A single histidine, the only aromatic residue in the site, sits among charged side chains and small hydrophobic patches on a mostly helical face of the target, a bacterial DUF892 family protein. The binder is a 121-residue nanobody. All structures and binding outcomes here come from computational prediction, not from measurement.

Target sequence: MSQLITTYLQDHLAGSTAGIESFDRVAEGHSDEAVRSVVAALADEVRADKASLEGIMERIGAKPSTVKNAGAWLGEKAGRLKPNERLAQRSPLSDLVELEMLVTAVHGKGLLWKGLVQLNDQRLDLAELEELARRADHQEATLEELRRSQVGKLLVE

Starting nanobody: QWQLVESGGGLVQAGGSLRLSCTASGFTISSFYMGWYRQTAGNEREWVAWINKDDYAIYADSVKGRFTISRDNAKNTVYLQMNSLKPEDTAVYYCAALLINASEGETKLYWGQGTPVTVSS

The two are predicted to dock like this:
């Protein structure tokens, strides 16, 4: 097994862990009920995608890295625990910027799937990867549409 | 006045099928993300399925492979085909329409009144 493909998959798995926490934060904290509802549904999809990545890694013998996963989880939790005043107040900017972070994260996940399709390694299920890529494209399109609906918040005084 | 009206709920034995319908009035569903949620007593509404404007559908893991969301823009109606029903699918099912309006900086979620589904063992 190439160490480079193992490292690549480990990095994306760590990123997916942090990404799920960000989805949950938006689903719980966004000011618009419609955004919270859609992001919560997408979070379920993203959890399923992480499980698919774990299954792919298992099938090709690429083991998760406990150090990388712990580091990503700790960084996300530390952000949630600083300072208590931030937990009591959001700004209209948060509503926009958090969606930008989600768009970026899903775009990166889409690149993973498309790269694995391009690799065309016989240990990989091409139909599965193409479906995961389609899922990521639709997740990104939905988040981008939501993000654009929030841009007017830049003018709130 | 914008409305969503669900129909097709009822009592069915485990393993059976039902088809739910949701007809919109006052607006055209072709511009909306449409979805289904369900709710049991004392719990929050649980997402079941969404379908986007291009008919791409996503499903909750608990229903994937058994439920199919679809829509007929000419009838202004969205459907949920529910197959291989289980007692845990028992709930009140709600139709949802999501408006995302970038020009107006607006997102809105519209709900129907719900249609009860009971799956007996």
């Amino acid at each position: 097994m190439s160490q480079l493909i193992t490292t690549y998959l480990q990095d994306h798995l760590a990123g997916s862990t942090a990404g799920i926490e960000s989805f949950d934060r938006v689903a719980e904290g966004h000011s618009d009920e419609a955004v919270r509802s859609v992001v919560a549904a997408l979070a379920d999809e993203v959890r399923a995608d992480k499980a698919s990545l774990e299954g792919i890694m298992e099938r090709i013998g690429a083991k998760p890295s406990t150090v990388k996963n712990a580091g990503a989880w700790l960084g996300e939790k530390a952000g949630r625990l600083k300072p208590n005043e931030r937990l009591a107040q959001r700004s209209p900017l948060s509503d926009l910027v958090e969606l930008e972070m989600l768009v970026t994260a899903v775009h990166g996940k889409g690149l993973l799937w498309k790269g694995l399709v391009q690799l065309n390694d016989q240990r990989l299920d091409l139909a599965e990867l193409e479906e995961l890529a389609r899922r990521a494209d639709h997740q990104e399109a939905t988040l981008e549409e939501l993000r654009r609906s929030q841009v007017g918040k830049l003018l709130v005084e | 006045q914008w409305q969503l009206v669900e129909s097709g709920g009822g009592l069915v034995q485990a393993g059976g099928s039902l088809r739910l319908s949701c007809t919109a009035s006052g607006f055209t569903i072709s511009s909306f993300y449409m979805g289904w949620y369900r709710q049991t007593a004392g719990n929050e509404r649980e997402w079941v399925a969404w379908i986007n404007k291009d008919d791409y559908a996503i499903y909750a893991d608990s229903v994937k492979g058994r439920f199919t969301i679809s829509r007929d823009n000419a009838k202004n109606t969205v459907y949920l085909q529910m197959n291989s029903l289980k007692p845990e699918d028992t709930a009140v099912y709600y139709c949802a329409a999501l408006l995302i309006n970038a020009s107006e900086g607006e997102t809105k979620l519209y709900w129907g009144q719900g249609t009860p589904v009971t799956v007996s063992s």

Numbering runs sequentially along each chain and follows no antibody scheme. Mutations are always in the binder, and each trial builds on the running best, initially the starting nanobody.

## Trial 1: K53R, A102V

Binder Lys53 in CDR2 forms a salt bridge with target Glu145, and Ala102 in CDR3 rests against target Arg148. The pair of mutations is predicted to outperform the start and is carried forward.

Arg53 keeps the salt bridge, and Val102 still meets Arg148. Arginine's broader charged group or valine's extra nonpolar surface may improve an existing contact, but the two effects cannot be separated.

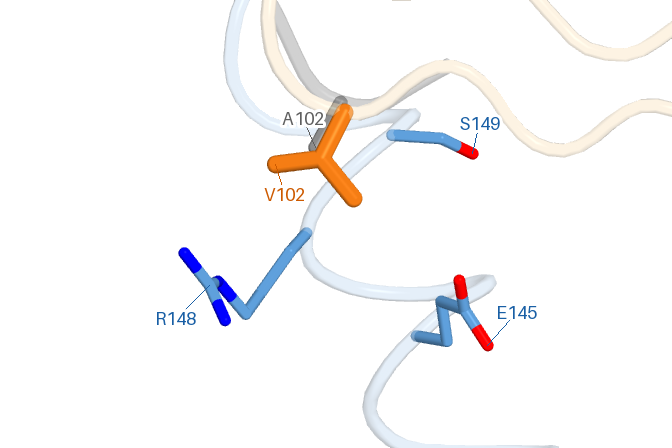
A102V, with the old side chain in gray, the new one in orange, and target Glu145, Arg148 and Ser149 in blue. Here and below, any dashes link polar atoms that lie close in one sampled model; the text goes by what most predictions agree on, which may be fewer bonds.

## Trial 2: Y56P, L109N

Binder Tyr56 in CDR2 lies against target Arg134, Arg135 and His138, while Leu109 in CDR3 covers target Ala34. The binder bearing both mutations performs far worse than the running best in the prediction.

No reliable bound arrangement emerges. Proline removes the aromatic ring and constrains the backbone, and asparagine puts a polar amide against a methyl group. Either could be responsible.

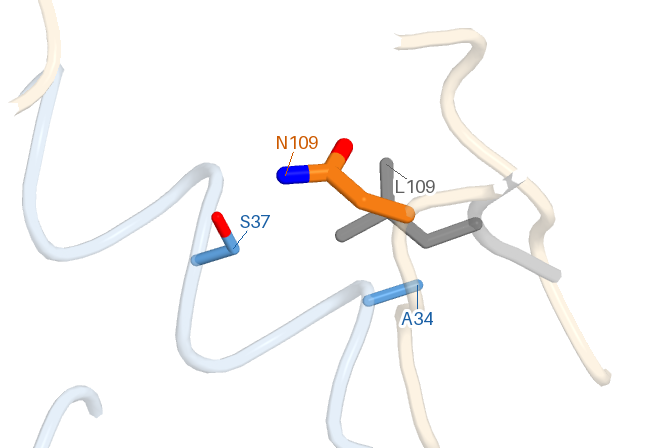
L109N laid onto the earlier design's pose, beside target Ala34 and Ser37.

## Trial 3: V102K, L109M

Binder Val102 touches target Arg148, and Leu109 touches target Ala34. These mutations appear to impair predicted binding and are dropped.

Met109 keeps the Ala34 contact. Lys102 still lies along Arg148 but brings a positive charge close to it. Repulsion is the likelier explanation, although methionine may contribute.

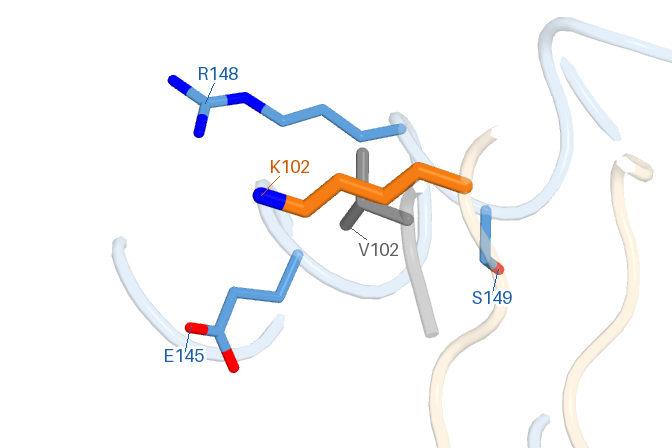
V102K with target Glu145, Arg148 and Ser149.

## Trial 4: Y56D, G105S

Binder Tyr56 contacts target Arg134, Arg135 and His138, whereas Gly105 in CDR3 only grazes target Ser149. With these mutations, the binder is expected to rank far below the running best.

The variant cannot be placed on the target with confidence. Aspartate might seem suited to the nearby arginines, but its charge probably cannot replace a broad ring. Serine may also restrict the CDR3 backbone.

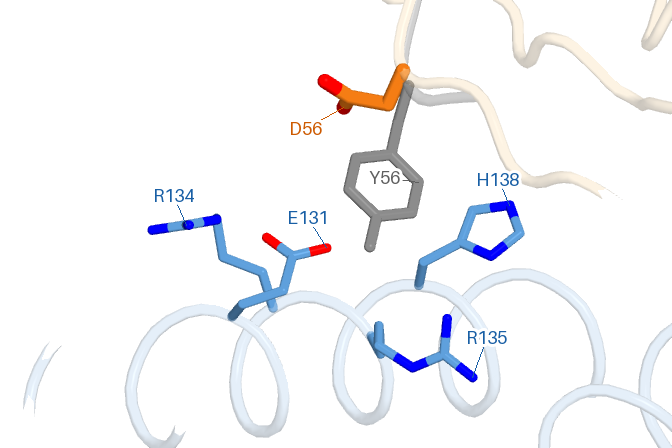
Y56D superimposed on the earlier pose, near target Glu131, Arg134, Arg135 and His138.

## Trial 5: Y56S, I100R

Binder Tyr56 sits against target His138 and the two neighboring arginines, and Ile100 in CDR3 against target Glu145 and Leu146. The computed standing of this set is far below the running best.

The complex is too uncertain to assign contacts. Serine offers little packing surface, and arginine, though it could pair with Glu145, may fit poorly beside hydrophobic Leu146.

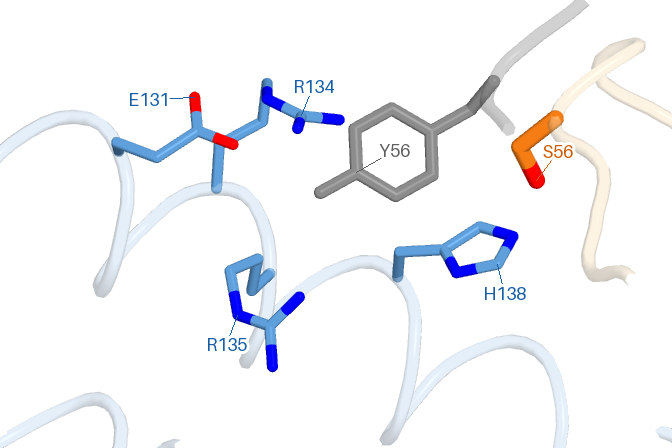
Y56S with target Glu131, Arg134, Arg135 and His138.

## Trial 6: G105Y, E106Y

Binder Gly105 and Glu106 each just brush target Ser149. The binder bearing two tyrosines here is predicted to outperform the running best and replaces it.

Tyr105 lies against target Val151 and Gly152, and Tyr106 forms a backbone-to-backbone hydrogen bond with Ser149. Elsewhere, binder Tyr56 loses touch with target Arg135. The gain plausibly comes from extending the interface, though neither mutation is isolated and a backbone bond does not itself require tyrosine.

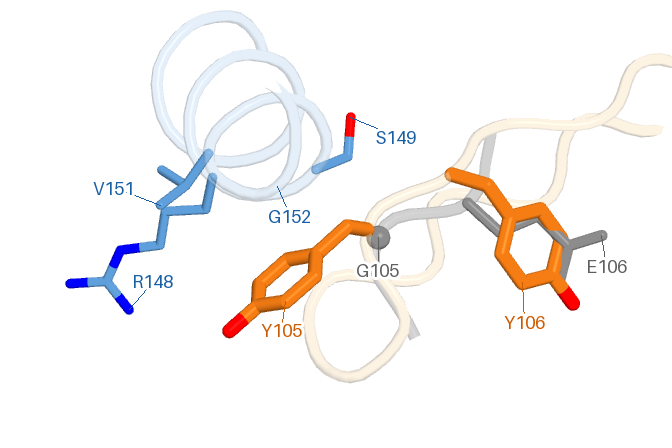
G105Y and E106Y with target Arg148, Ser149, Val151 and Gly152.

## Trial 7: Y33H, Y56L

Binder Tyr33 in CDR1 touches target Thr142 and hydrogen-bonds to target Glu145, while Tyr56 leans on target His138. The mutations appear to impair modelled binding severely.

No dependable pose results. Histidine may be too short to reach Glu145, and leucine keeps hydrophobicity but lacks a flat face for His138. The share of each is unknown.

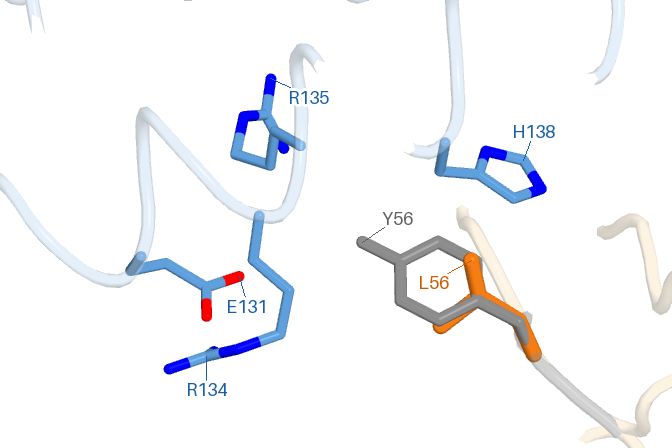
Y56L overlaid on the earlier pose, with target Glu131, Arg134, Arg135 and His138.

## Trial 8: Y105I, T107V

Binder Tyr105 covers target Val151 and Gly152, and Thr107 in CDR3 hydrogen-bonds to Asp32 in a target loop. With both replaced, the binder is predicted to rank far below the running best.

Its placement is uncertain. Branched isoleucine may fit the surface less well than a ring, and valine lacks the hydroxyl that bonds to Asp32, but this trial cannot tell which matters.

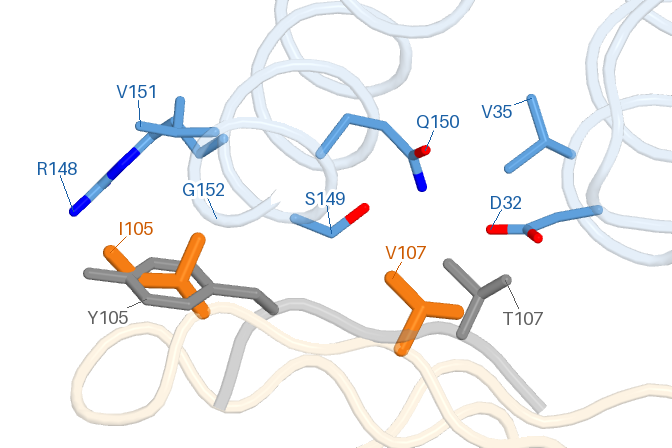
Y105I and T107V among target residues including Asp32, Val35, Val151 and Gly152.

## Trial 9: Y56D, Y105S

Binder Tyr56 meets target His138, and Tyr105 meets target Val151 and Gly152. Against the running best, this set is computed to underperform by a wide margin.

The prediction settles on no convincing complex. Small polar groups replace rings at two separate parts of the interface, which probably removes packing at both.

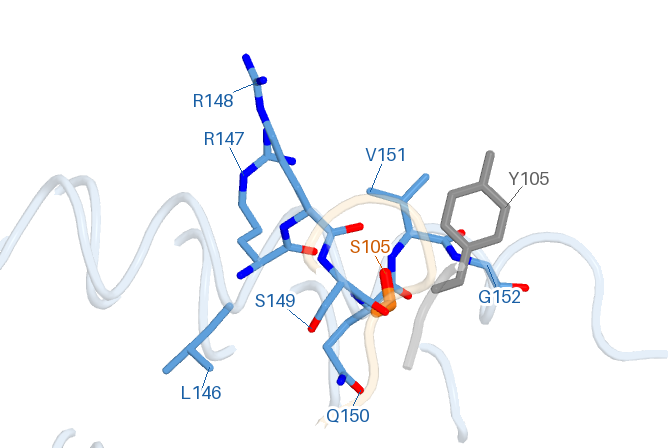
Y105S laid onto the earlier pose, beside the target stretch from Leu146 to Gly152.

## Trial 10: I100V, Y105D

Binder Ile100 rests on target Glu145 and Leu146, and Tyr105 on target Val151 and Gly152. The binder bearing these mutations is predicted to perform far worse than the running best.

Val100 keeps Glu145 but loses Leu146, while Asp105 keeps Gly152 but loses Val151. Each shorter side chain gives up a hydrophobic partner, which suggests that nonpolar reach matters at one or both positions.

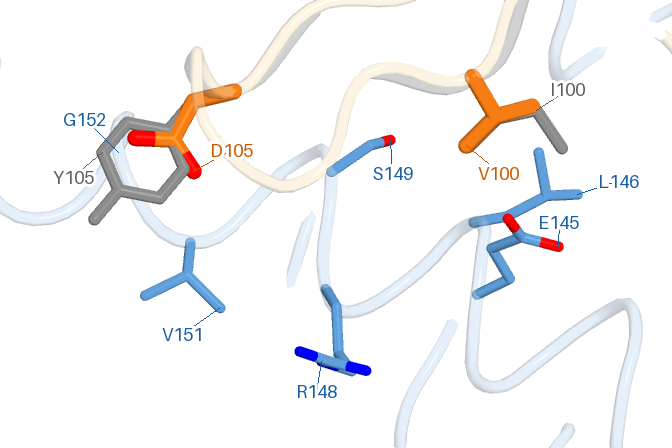
I100V and Y105D with target residues including Glu145, Leu146, Val151 and Gly152.

## Trial 11: Y56P, L98E

Binder Tyr56 contacts target His138, and Leu98 in CDR3 contacts target Ala34. The two mutations appear to weaken predicted binding greatly.

There is no trustworthy pose to inspect. Besides the lost ring at position 56, glutamate would bring a charge into a nonpolar patch, where shedding its water is likely costly.

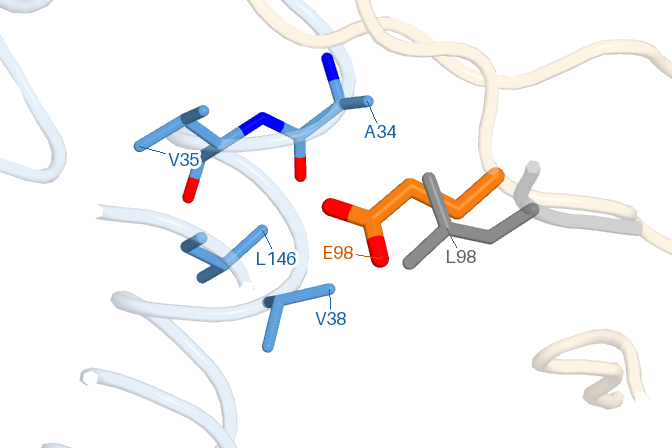
L98E superimposed on the earlier pose, near target Ala34, Val35, Val38 and Leu146.

## Trial 12: N52Q, K108R

Binder Asn52 in CDR2 hydrogen-bonds to target His138, and Lys108 in CDR3 skims target Ala34. With these mutations, the binder is expected to rank below the running best.

Gln52 bonds to both His138 and target Thr142, Arg108 remains marginal, and binder Tyr37 gains a hydrogen bond to target Ser37. These contacts do not explain the decline, and they show that added hydrogen bonds need not improve a design.

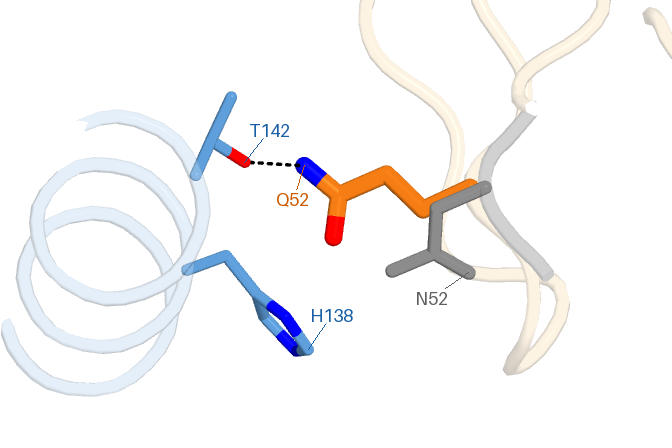
N52Q with target His138 and Thr142.

## Trial 13: T107A

Binder Thr107 hydrogen-bonds to target Asp32. In predicted standing, this single mutation roughly matches the running best, which keeps its threonine.

Ala107 loses the bond and only grazes target Ala34, Leu146 and Ser149. Binder Tyr37 gains a hydrogen bond to the backbone of target Ser37, while binder Leu98 and Leu109 lose contact with target Ala34 and Glu33, respectively. The Asp32 bond seems dispensable, so the loss in trial 8 more likely reflects Y105I or the shape of valine.

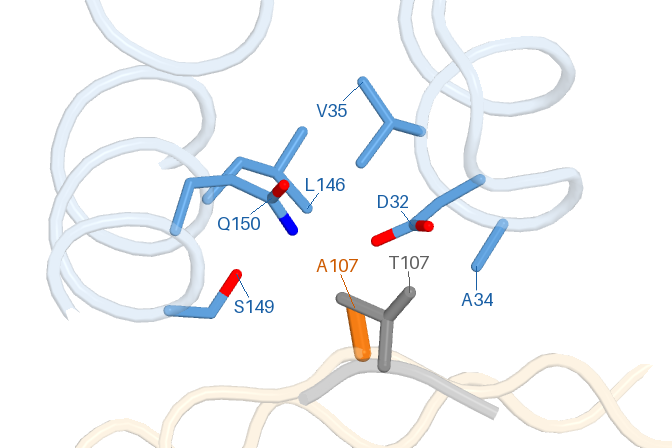
T107A among target residues including Asp32, Ala34, Leu146 and Ser149.

## Trial 14: Y56D, N101T

Binder Tyr56 lies on target His138, while Asn101 in CDR3 scarcely reaches target Ser149. The binder bearing this pair falls far short of the running best in the prediction.

Its position on the target is unresolved. Since Asn101 makes so little contact, losing the ring is the likelier cause, although threonine could alter the loop's shape.

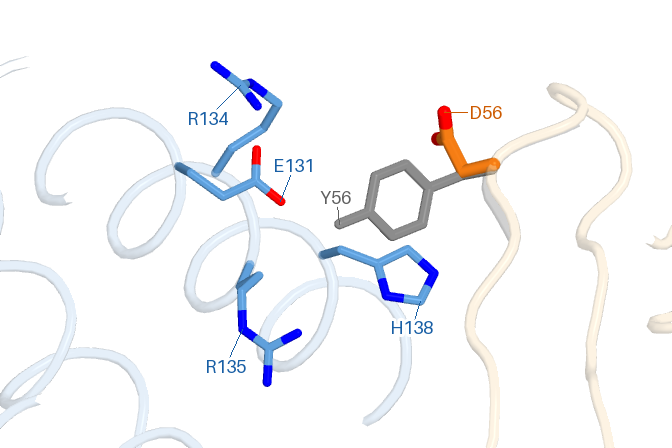
Y56D overlaid on the earlier pose, with target Glu131, Arg134, Arg135 and His138.

## Trial 15: S103E

Binder Ser103 in CDR3 has no consistent contact with the target. S103E appears to improve predicted binding and joins the running best.

Glu103 has no regular partner either, so contacts do not explain the gain. An effect on loop conformation or longer-range electrostatics is possible.

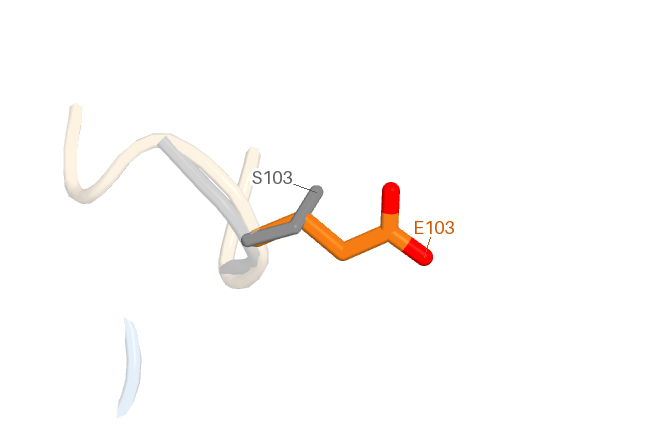
S103E, with no target residue close enough to be drawn.

## Trial 16: V102Y

Binder Val102 sits against target Glu145 and Arg148. With V102Y, the binder is predicted to rank far below the running best.

Tyr102 keeps both contacts and adds a hydrogen bond to Glu145. However, binder Leu98 leaves target Ala34, and binder Trp111 loses its hydrogen bond to target Glu33. The bulky ring may shift the nanobody, gaining a local bond at the expense of contacts across the site.

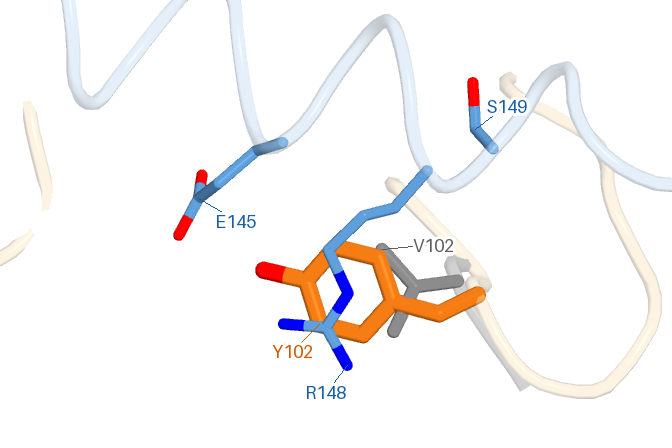
V102Y with target Glu145, Arg148 and Ser149.

## Trial 17: Y56H

Binder Tyr56 rests against target Arg134 and His138. Against the running best, this mutation is computed to underperform heavily.

No credible pose remains, and here the change at position 56 stands alone. Even a smaller, more polar aromatic ring is not enough, suggesting that tyrosine's size, and perhaps its hydroxyl, matters. This fits every earlier replacement at the position.

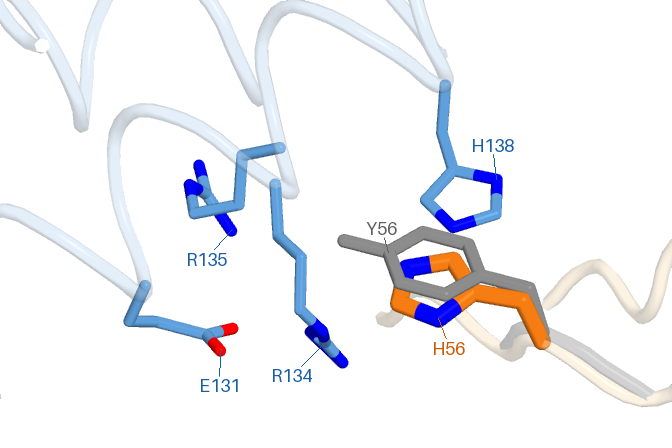
Y56H laid onto the earlier pose, beside target Glu131, Arg134, Arg135 and His138.

## The overall best

The best design in the series comes from trial 15: QWQLVESGGGLVQAGGSLRLSCTASGFTISSFYMGWYRQTAGNEREWVAWINRDDYAIYADSVKGRFTISRDNAKNTVYLQMNSLKPEDTAVYYCAALLINVEEYYTKLYWGQGTPVTVSS

It carries K53R, A102V, S103E, G105Y and E106Y. It is predicted to rank far above the start as a binder, and its interface is modelled with confidence.

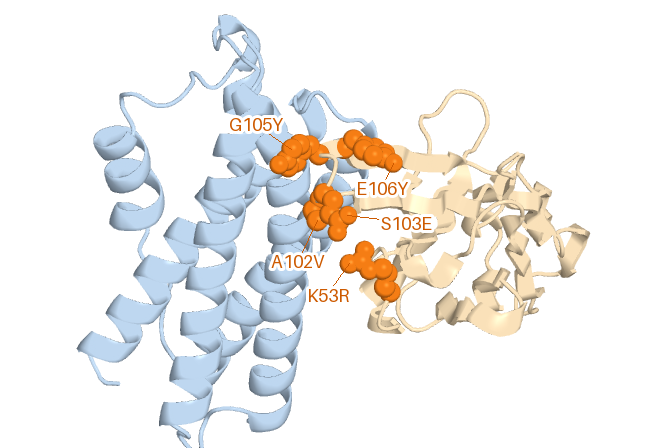
The whole final complex, with the target in pale blue, the binder in pale orange and the side chains that differ from the start as orange spheres.

## What this target wants

The predictions favor tyrosine at binder position 56, against target Arg134 and His138. They also favor the tyrosine pair at 105 and 106, with Tyr105 lying over target Gly152, although position 105 is only ever changed alongside another.

Around target Glu145, the favored binder supplies a hydrogen bond from Tyr33, a salt bridge from Arg53, and packing from Ile100, which also reaches target Leu146. Position 102 seems to suit a compact, uncharged residue such as valine. Binder Leu98 and Leu109 give target Ala34 nonpolar cover. Binder Trp47, Ile58 and Trp111 also contact the target but are untested. Glutamate is favored over serine at 103 for reasons that remain unclear, and 107 accepts threonine or alanine.

The predictions disfavor replacing Tyr56 and placing a bulky ring at 102. On the weaker evidence of paired mutations, they also disfavor a positive charge beside target Arg148, polar or charged groups at binder positions 98, 100 and 109, and shorter side chains at 33, 100 and 105. Overall, they favor preserving close aromatic and hydrophobic packing across the site over adding hydrogen bonds.